# An antibody Fv against a bacterial DUF3461 family protein

The starting design was an antibody Fv that lay across a strand, two loops and nearby helical residues of its target, a bacterial DUF3461 family protein.

Target: MYETLNELGVSDLDQIERYTLRQEGDEDILKIYFKRKKGELFPHSMKFRHGRSKKMVQVDSGTHKYKEVSEISPTMLKLTQELDQLVHHEENVADFKKRILSDIDHLEKVMKRKLDQLRNDIETLE

Starting design: VH: QVQLVQSGAEVKKPGSSVKVSCKSSGGSSEKYLISWVRQAPGQGLDWMGGIIPSFSAEAYAQKFQGRVTISADIFSNTAYMELNSLTSEDTAVYFCARSLLPGGYNGLGVWGQGTTVTVSS VL: QSALTQPPAVSGTPGQRVTISCSGSDSYFGRLLINWYQQFPGTAPKLLIYSNNKRPSVVPDRFSGSKSGTSASLAISGLQSEDEAEYYCAATNLAPLGEVFGGGTQLTVL

This is the structural model for those sequences.
């Protein structure tokens, strides 16, 4: 079932401890860490480097303006999906910070919406 | 069938670097593990690291982590190994070798002729 | 140091069967796949056995490999004078890329 990991020769799946994924310019860097013993001679990790896919996305249909966006490659996406079924992944600090800021923004929107609803409810009394 | 041809012998001074090439002929090696293995005079075999070029998937033996860089150029069907901060203990024959089957968990079925690197002052 | 232990030397006479052992230090050995290589002086190694007991088609069937517990063996039947060489066991695992070699065994044909 883990086709991509098997193609890389990674089939003793319970030896995978964790992974990290970060963006470095136009590339994504995935690093898989393996369970190890003191004095282990085998590598403790494997590193994968893939260029991101580039795609033109229309930002204004009225003017036919397009913007280039970059996204994770299909291969890297399949790798992370397989790894997520096996272990937790670790975000780097920058990606973690971005995700937390996004969550804060979402919470602020939800809270504002709820407060506006309550104010509206009060105004409809009487 | 596939053959691995390595660059020629090198004589280096301590503190310098060496970069050895390994060209595959007779077929593509991009989906195979290309490993680098060295053998000091009168000693056994010592795996340094490897790469699967199509995935840019690389790993290094802990002993060499930080001193060795393994890379590949898929278009020229050539892999490279660069070893930095050379000492006399790095005098050895350096082999490249390719896995028998695609992927990294099978034996090293095809070997280059070896590249002698001599480090002397 | 090598994580795989091989006898430094073995010998045999033409026509006999010899075995070369390769042992690991602990239970982790069971997770490893064992390969065997033959090396003549001044030449690159040659793969004889991979994944414990599989033989490349170009290798004669008088070479065989086995693995049991914390030990693996290369057997050479019908010993010939041209079998005199250094033999290495090596281990790979099914997790990271990599291979760890034993110290080697010199086979002498008497």

Numbering is sequential along each chain; binder residues are marked VH or VL, and unmarked residues belong to the target. CDR-H2 ran beside the strand from K47 to H50, forming backbone hydrogen bonds, and reached L8. CDR-L1 paired charges with D12, D14 and K37. CDR-L3 bonded to the backbone of S11 and D12 and rested against the nonpolar F34, L41, F42 and M46. All structures and binding effects described here came from computation rather than measurement.

## CDR-H2 and the VL loops

The first design combined S to R at VH position 56, R to L at VL position 31 and L to R at VL position 97. The serine had rested on R49, the arginine had formed salt bridges with D12 and D14, and the leucine had touched M46. What these replacements did, in the prediction, was reduce binding sharply. No reliable pose emerged. Lost salt bridges, or new positive charges beside R49 and M46, could have been responsible.

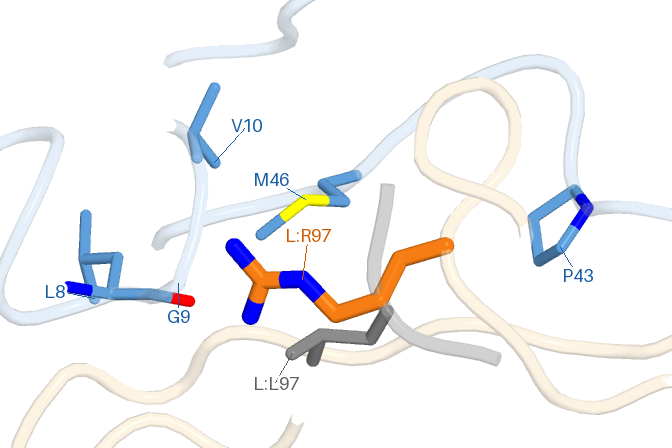
VL L97R laid onto the earlier pose near P43 and M46, with the old side chain gray, the new one orange and target residues blue. Only one of the repeated predictions is pictured each time, with dashes for its possible hydrogen bonds; the text counts only contacts that most of the models share.

Again from the start came A to M at VH position 57, A to L at VH position 59 and T to Y at VL position 92. The alanines had lain against F48 and P43, respectively, and the threonine had grazed F42. Once these were introduced, the Fv became a much weaker predicted binder, with no dependable placement. Every side chain had grown, which suggested crowding.

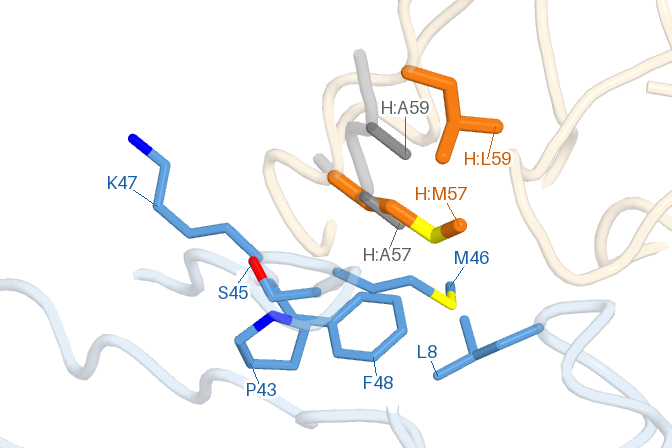
VH A57M and A59L with target P43, M46, K47 and F48.

The next design carried P to S at VL position 96, where proline had met F34 and M46, and G to R at VL position 98, where glycine had brushed F42 and P43. Put simply, the pair was predicted to make the binder stick far less tightly. Its pose was uncertain. Polar side chains may have suited this oily patch poorly.

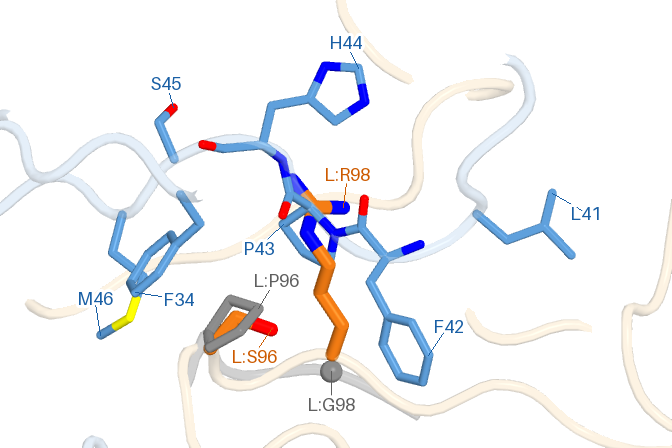
VL P96S and G98R laid onto the earlier pose near F34, F42, P43 and M46.

A to Y at VH position 57, against F48, was then joined by R to K at VL position 31, which had engaged D12, D14 and Q15. Their computed effect was a large loss of binding, and the complex could not be modelled convincingly. Tyrosine may have been too bulky, or lysine less able than arginine to bridge both aspartates.

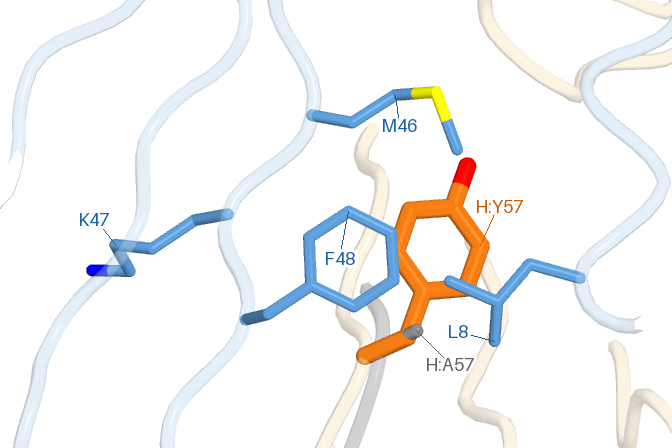
VH A57Y with target L8, M46, K47 and F48.

## Around L8 and the loop that follows it

I to K at VH position 52 replaced a side chain that had leaned on L8. With the lysine in place, the Fv became a weaker predicted binder. No trustworthy pose was found, but putting a charge against leucine probably gave up a useful hydrophobic contact.

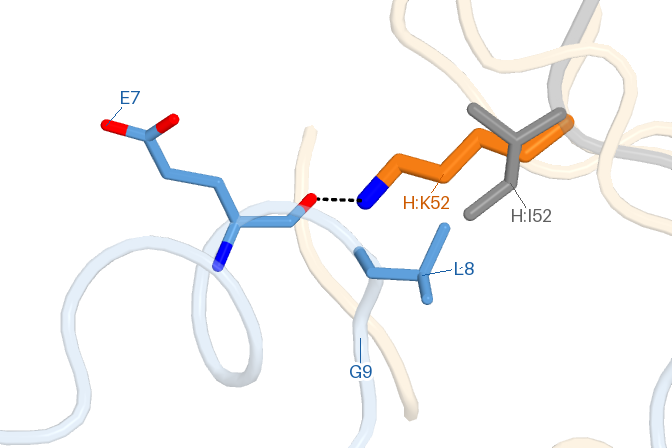
VH I52K with target E7, L8 and G9.

A to T at VL position 95 altered a contact with F34. In short, it made the modelled binder hold on less tightly. Threonine kept F34, reached Q15 and hydrogen-bonded to the D12 backbone, but VH F55 lost its bond to H50. The local gain may have shifted the Fv at the expense of a distant contact.

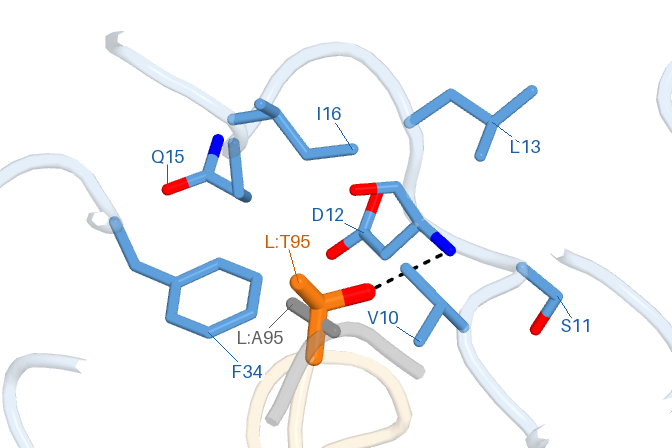
VL A95T with target D12, Q15 and F34.

Another design brought together I to L at VH position 52, S to E at VH position 56 and T to V at VL position 92, whose original residues had touched L8, R49 and, faintly, F42. What the set did was cut predicted binding severely, leaving the pose unresolved. Glutamate near R49 looked chemically reasonable and the other replacements were mild, so the cause stayed unclear.

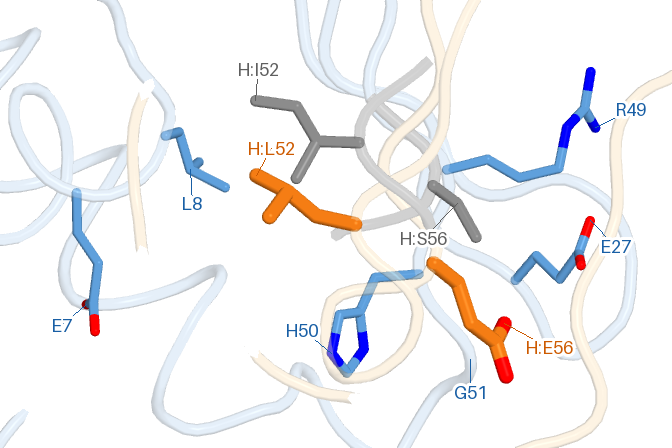
VH S56E and I52L with target E7, L8, R49 and H50.

Y to F at VH position 105 removed the hydroxyl from a ring that had sat on G9. Once it was gone, the Fv was expected to bind more weakly. There was no firm pose to inspect, and the earlier contacts did not explain why the hydroxyl should matter.

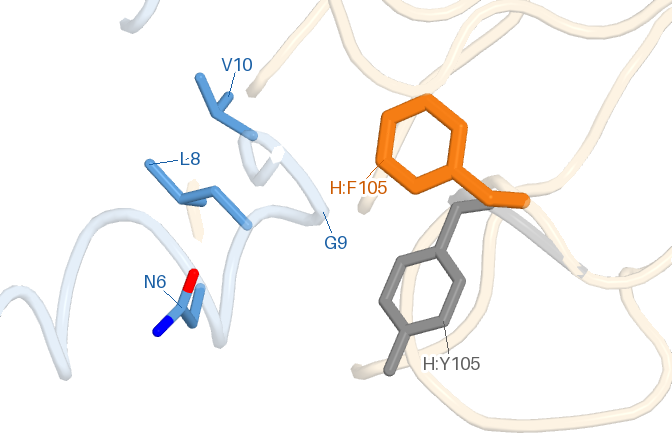
VH Y105F with target L8, G9 and V10.

L to R at VL position 94 changed a residue that had lain along S11 and D12, bonded to both through its backbone. Put simply, it was predicted to make the binder stick more tightly. Arginine preserved those contacts and added a salt bridge to D12, so it probably suited this acidic loop better than leucine. This became the best design so far.

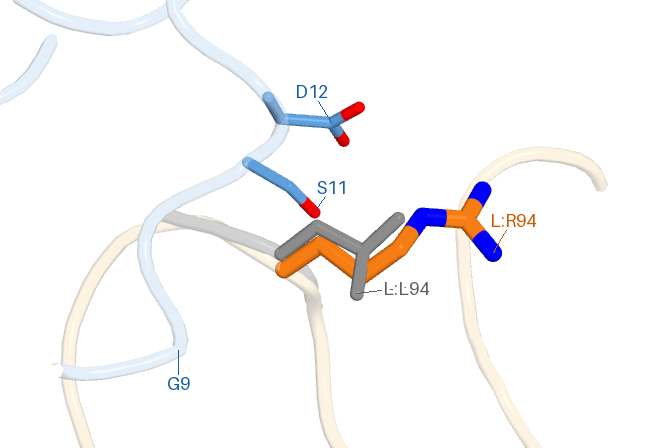
VL L94R with target G9, S11 and D12.

## CDR-L3 and the strand from M46 to R49

Onto that design went A to Y at VL position 91, where alanine had just reached F42, and L to F at VL position 97, which had rested on M46. The modelled effect was to reduce binding greatly. No credible arrangement resulted; one or both rings may have exceeded the space available.

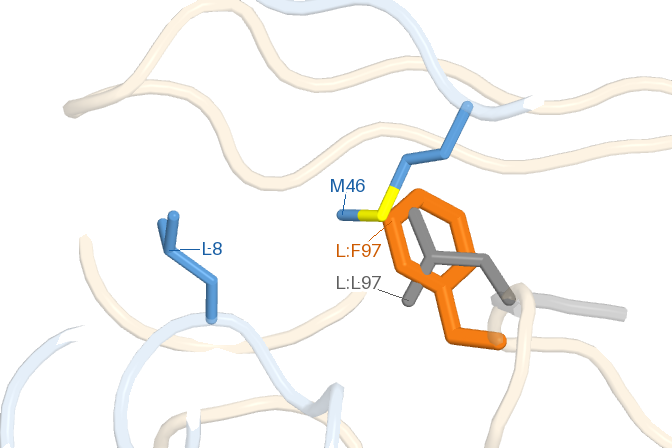
VL L97F with target L8 and M46.

S to N at VH position 56 was paired with L to G at VL position 97. The serine had by then both lain against R49 and bonded to its backbone, while the leucine had covered M46. Once both were introduced, the Fv became a tighter predicted binder and the best design so far. Asparagine kept a bond to the R49 backbone, and glycine only skimmed F42 and P43. VH A57 now met M46 and VL D26 regained its salt bridge with K37, although VH Y105 left G9 and VL R94 no longer lay against D12. The interface may have resettled favorably, but neither replacement could be credited alone.

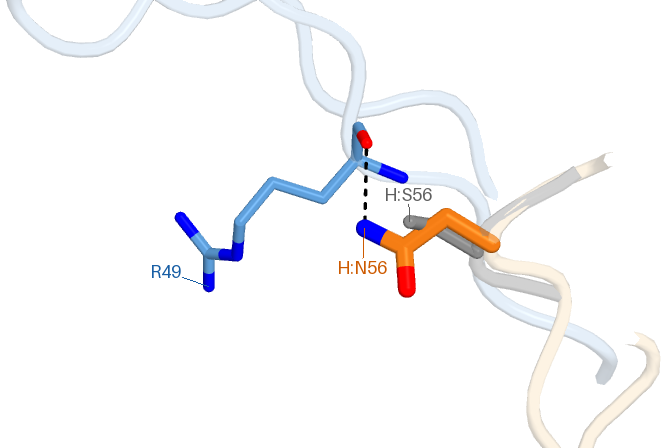
VH S56N with target R49.

The following design added P to K at VH position 102, P to V at VL position 96 and G to L at VL position 97. The VH proline had made no lasting contact, the VL proline had touched F34, P43 and M46, and the glycine had lain lightly on F42 and P43. In plain terms, these made the modelled binder stick more tightly, and all were carried forward. Valine kept F34 and P43, the restored leucine took over M46, and lysine found no steady partner. VH Q62 bonded to the backbone of E40 and F42, and VH Y105 returned to G9. Meanwhile VH I52 loosened from L8, VH A57 left M46 and the K37 salt bridge lapsed. A better fit of CDR-L3 to the nonpolar patch was one possible explanation.

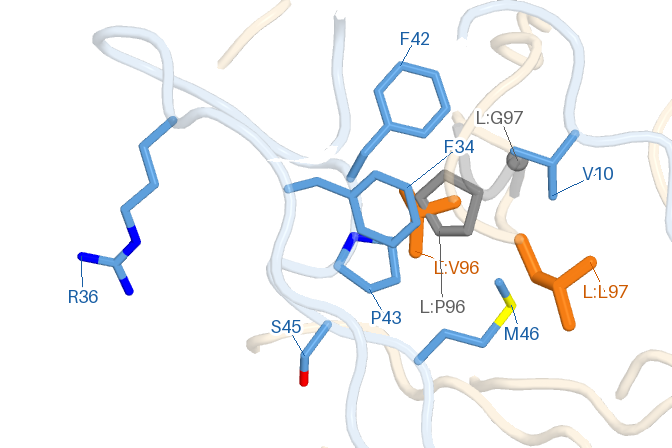
VL P96V and G97L with target F34, F42, P43 and M46.

N to Q at VH position 56 lengthened a residue bonded to the R49 backbone. What it did, essentially, was leave predicted binding as it was, so asparagine stayed. Glutamine retained the bond between the main chains, which probably mattered more than the length of the amide side chain.

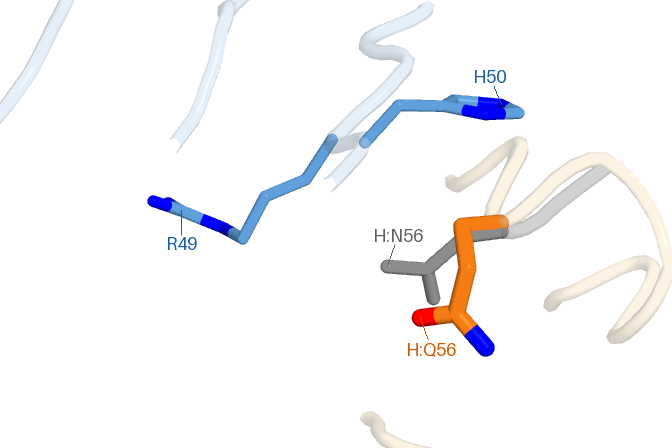
VH N56Q with target R49 and H50.

I to Y at VH position 52, now only grazing L8, came with R to Y at VL position 94, which had held S11 and D12. With both tyrosines present, the Fv became a far weaker computed binder, lacking a well-defined pose. Bulk near L8 or the loss of charge near D12 might have accounted for it.

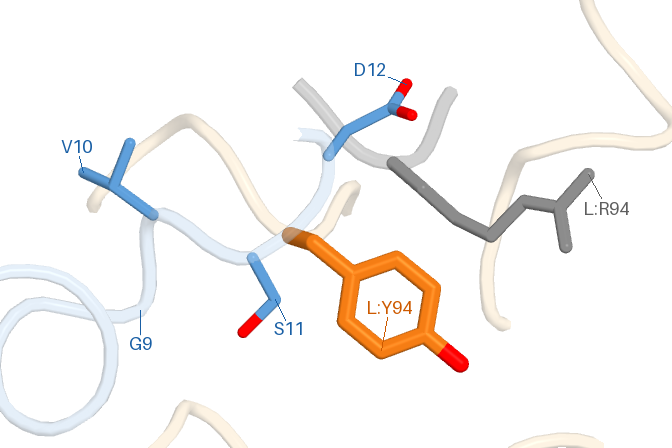
VL R94Y with target G9, V10, S11 and D12.

## The loop from L41 to P43

A to T at VL position 91 enlarged a residue at the fringe of F42. Put simply, the binder was expected to stick much less tightly. Threonine made only faint contact with L41 and F42, which did not explain so large a change. Since tyrosine here had also been part of a much weaker prediction, the position may have needed a small residue to preserve the loop's shape.

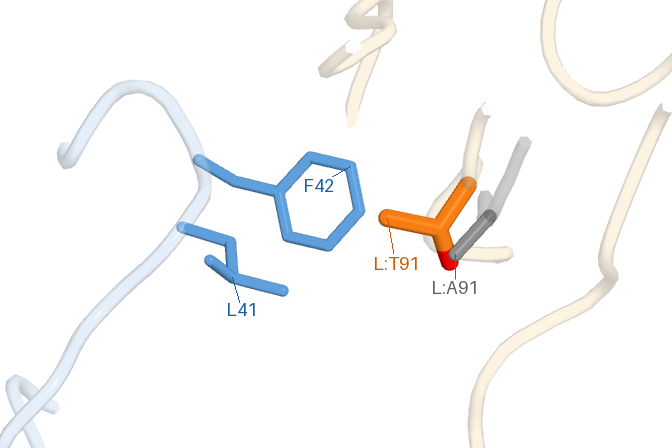
VL A91T with target L41 and F42.

V to M at VL position 100 exchanged a side chain that had nestled against L41 and F42. Its computed effect was to leave binding about the same, and valine was retained. Methionine met the same residues, while VH K31 gained a salt bridge with E7. The site apparently accepted either nonpolar shape.

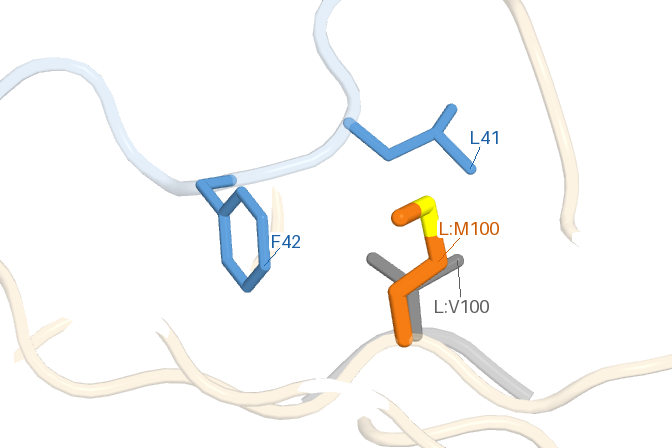
VL V100M with target L41 and F42.

A to G at VH position 59, which had pressed on P43, was combined with R to K at VL position 94, beside S11 and D12. Once they were introduced, the Fv became a much weaker predicted binder. Lysine kept the arginine's contacts, but glycine left P43 and only brushed S45, and VH Q62 lost its bond to the F42 backbone. That pointed toward the missing methyl group, although the replacements were never separated.

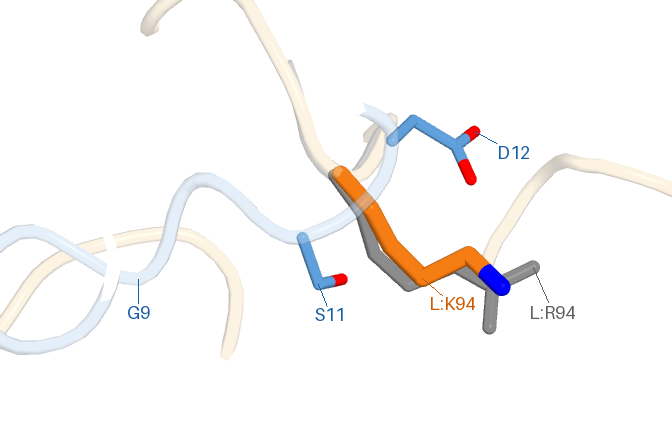
VL R94K with target G9, S11 and D12.

## The interface as a whole

The best design overall differed from the start by S to N at VH position 56, P to K at VH position 102, L to R at VL position 94 and P to V at VL position 96. It was modelled with confidence and predicted to bind far better than the starting Fv.

Final design: VH: QVQLVQSGAEVKKPGSSVKVSCKSSGGSSEKYLISWVRQAPGQGLDWMGGIIPSFNAEAYAQKFQGRVTISADIFSNTAYMELNSLTSEDTAVYFCARSLLKGGYNGLGVWGQGTTVTVSS VL: QSALTQPPAVSGTPGQRVTISCSGSDSYFGRLLINWYQQFPGTAPKLLIYSNNKRPSVVPDRFSGSKSGTSASLAISGLQSEDEAEYYCAATNRAVLGEVFGGGTQLTVL

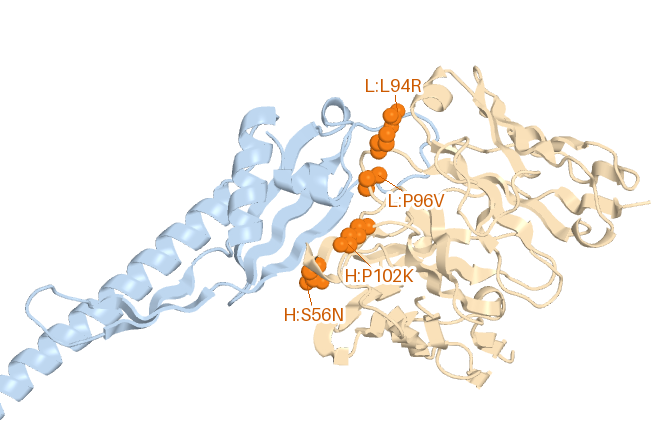
The whole final complex, with the target pale blue, the binder pale orange and side chains that differ from the start as orange spheres.

The predictions favored a binder that paired its backbone with the target's: VH N56 and E58 with R49 and K47, and VL R94 with S11 and D12. Either amide side chain served at VH position 56. Near the acidic D12 and D14 they favored arginine at VL positions 31 and 94, although only the former kept its salt bridges in the final model. The hydrophobic surface was best met by nonpolar residues: VH F55 on L8 and F48, VL A95 and V96 on F34, VL L97 on M46, and valine or methionine at VL position 100 on L41 and F42.

Single replacements argued against lysine at VH position 52, phenylalanine for tyrosine at VH position 105, and threonine at VL positions 91 and 95. Less directly, the combined designs favored keeping alanine at VH positions 57 and 59, and avoiding added charges or large rings where CDR-L3 met F42, P43 and M46.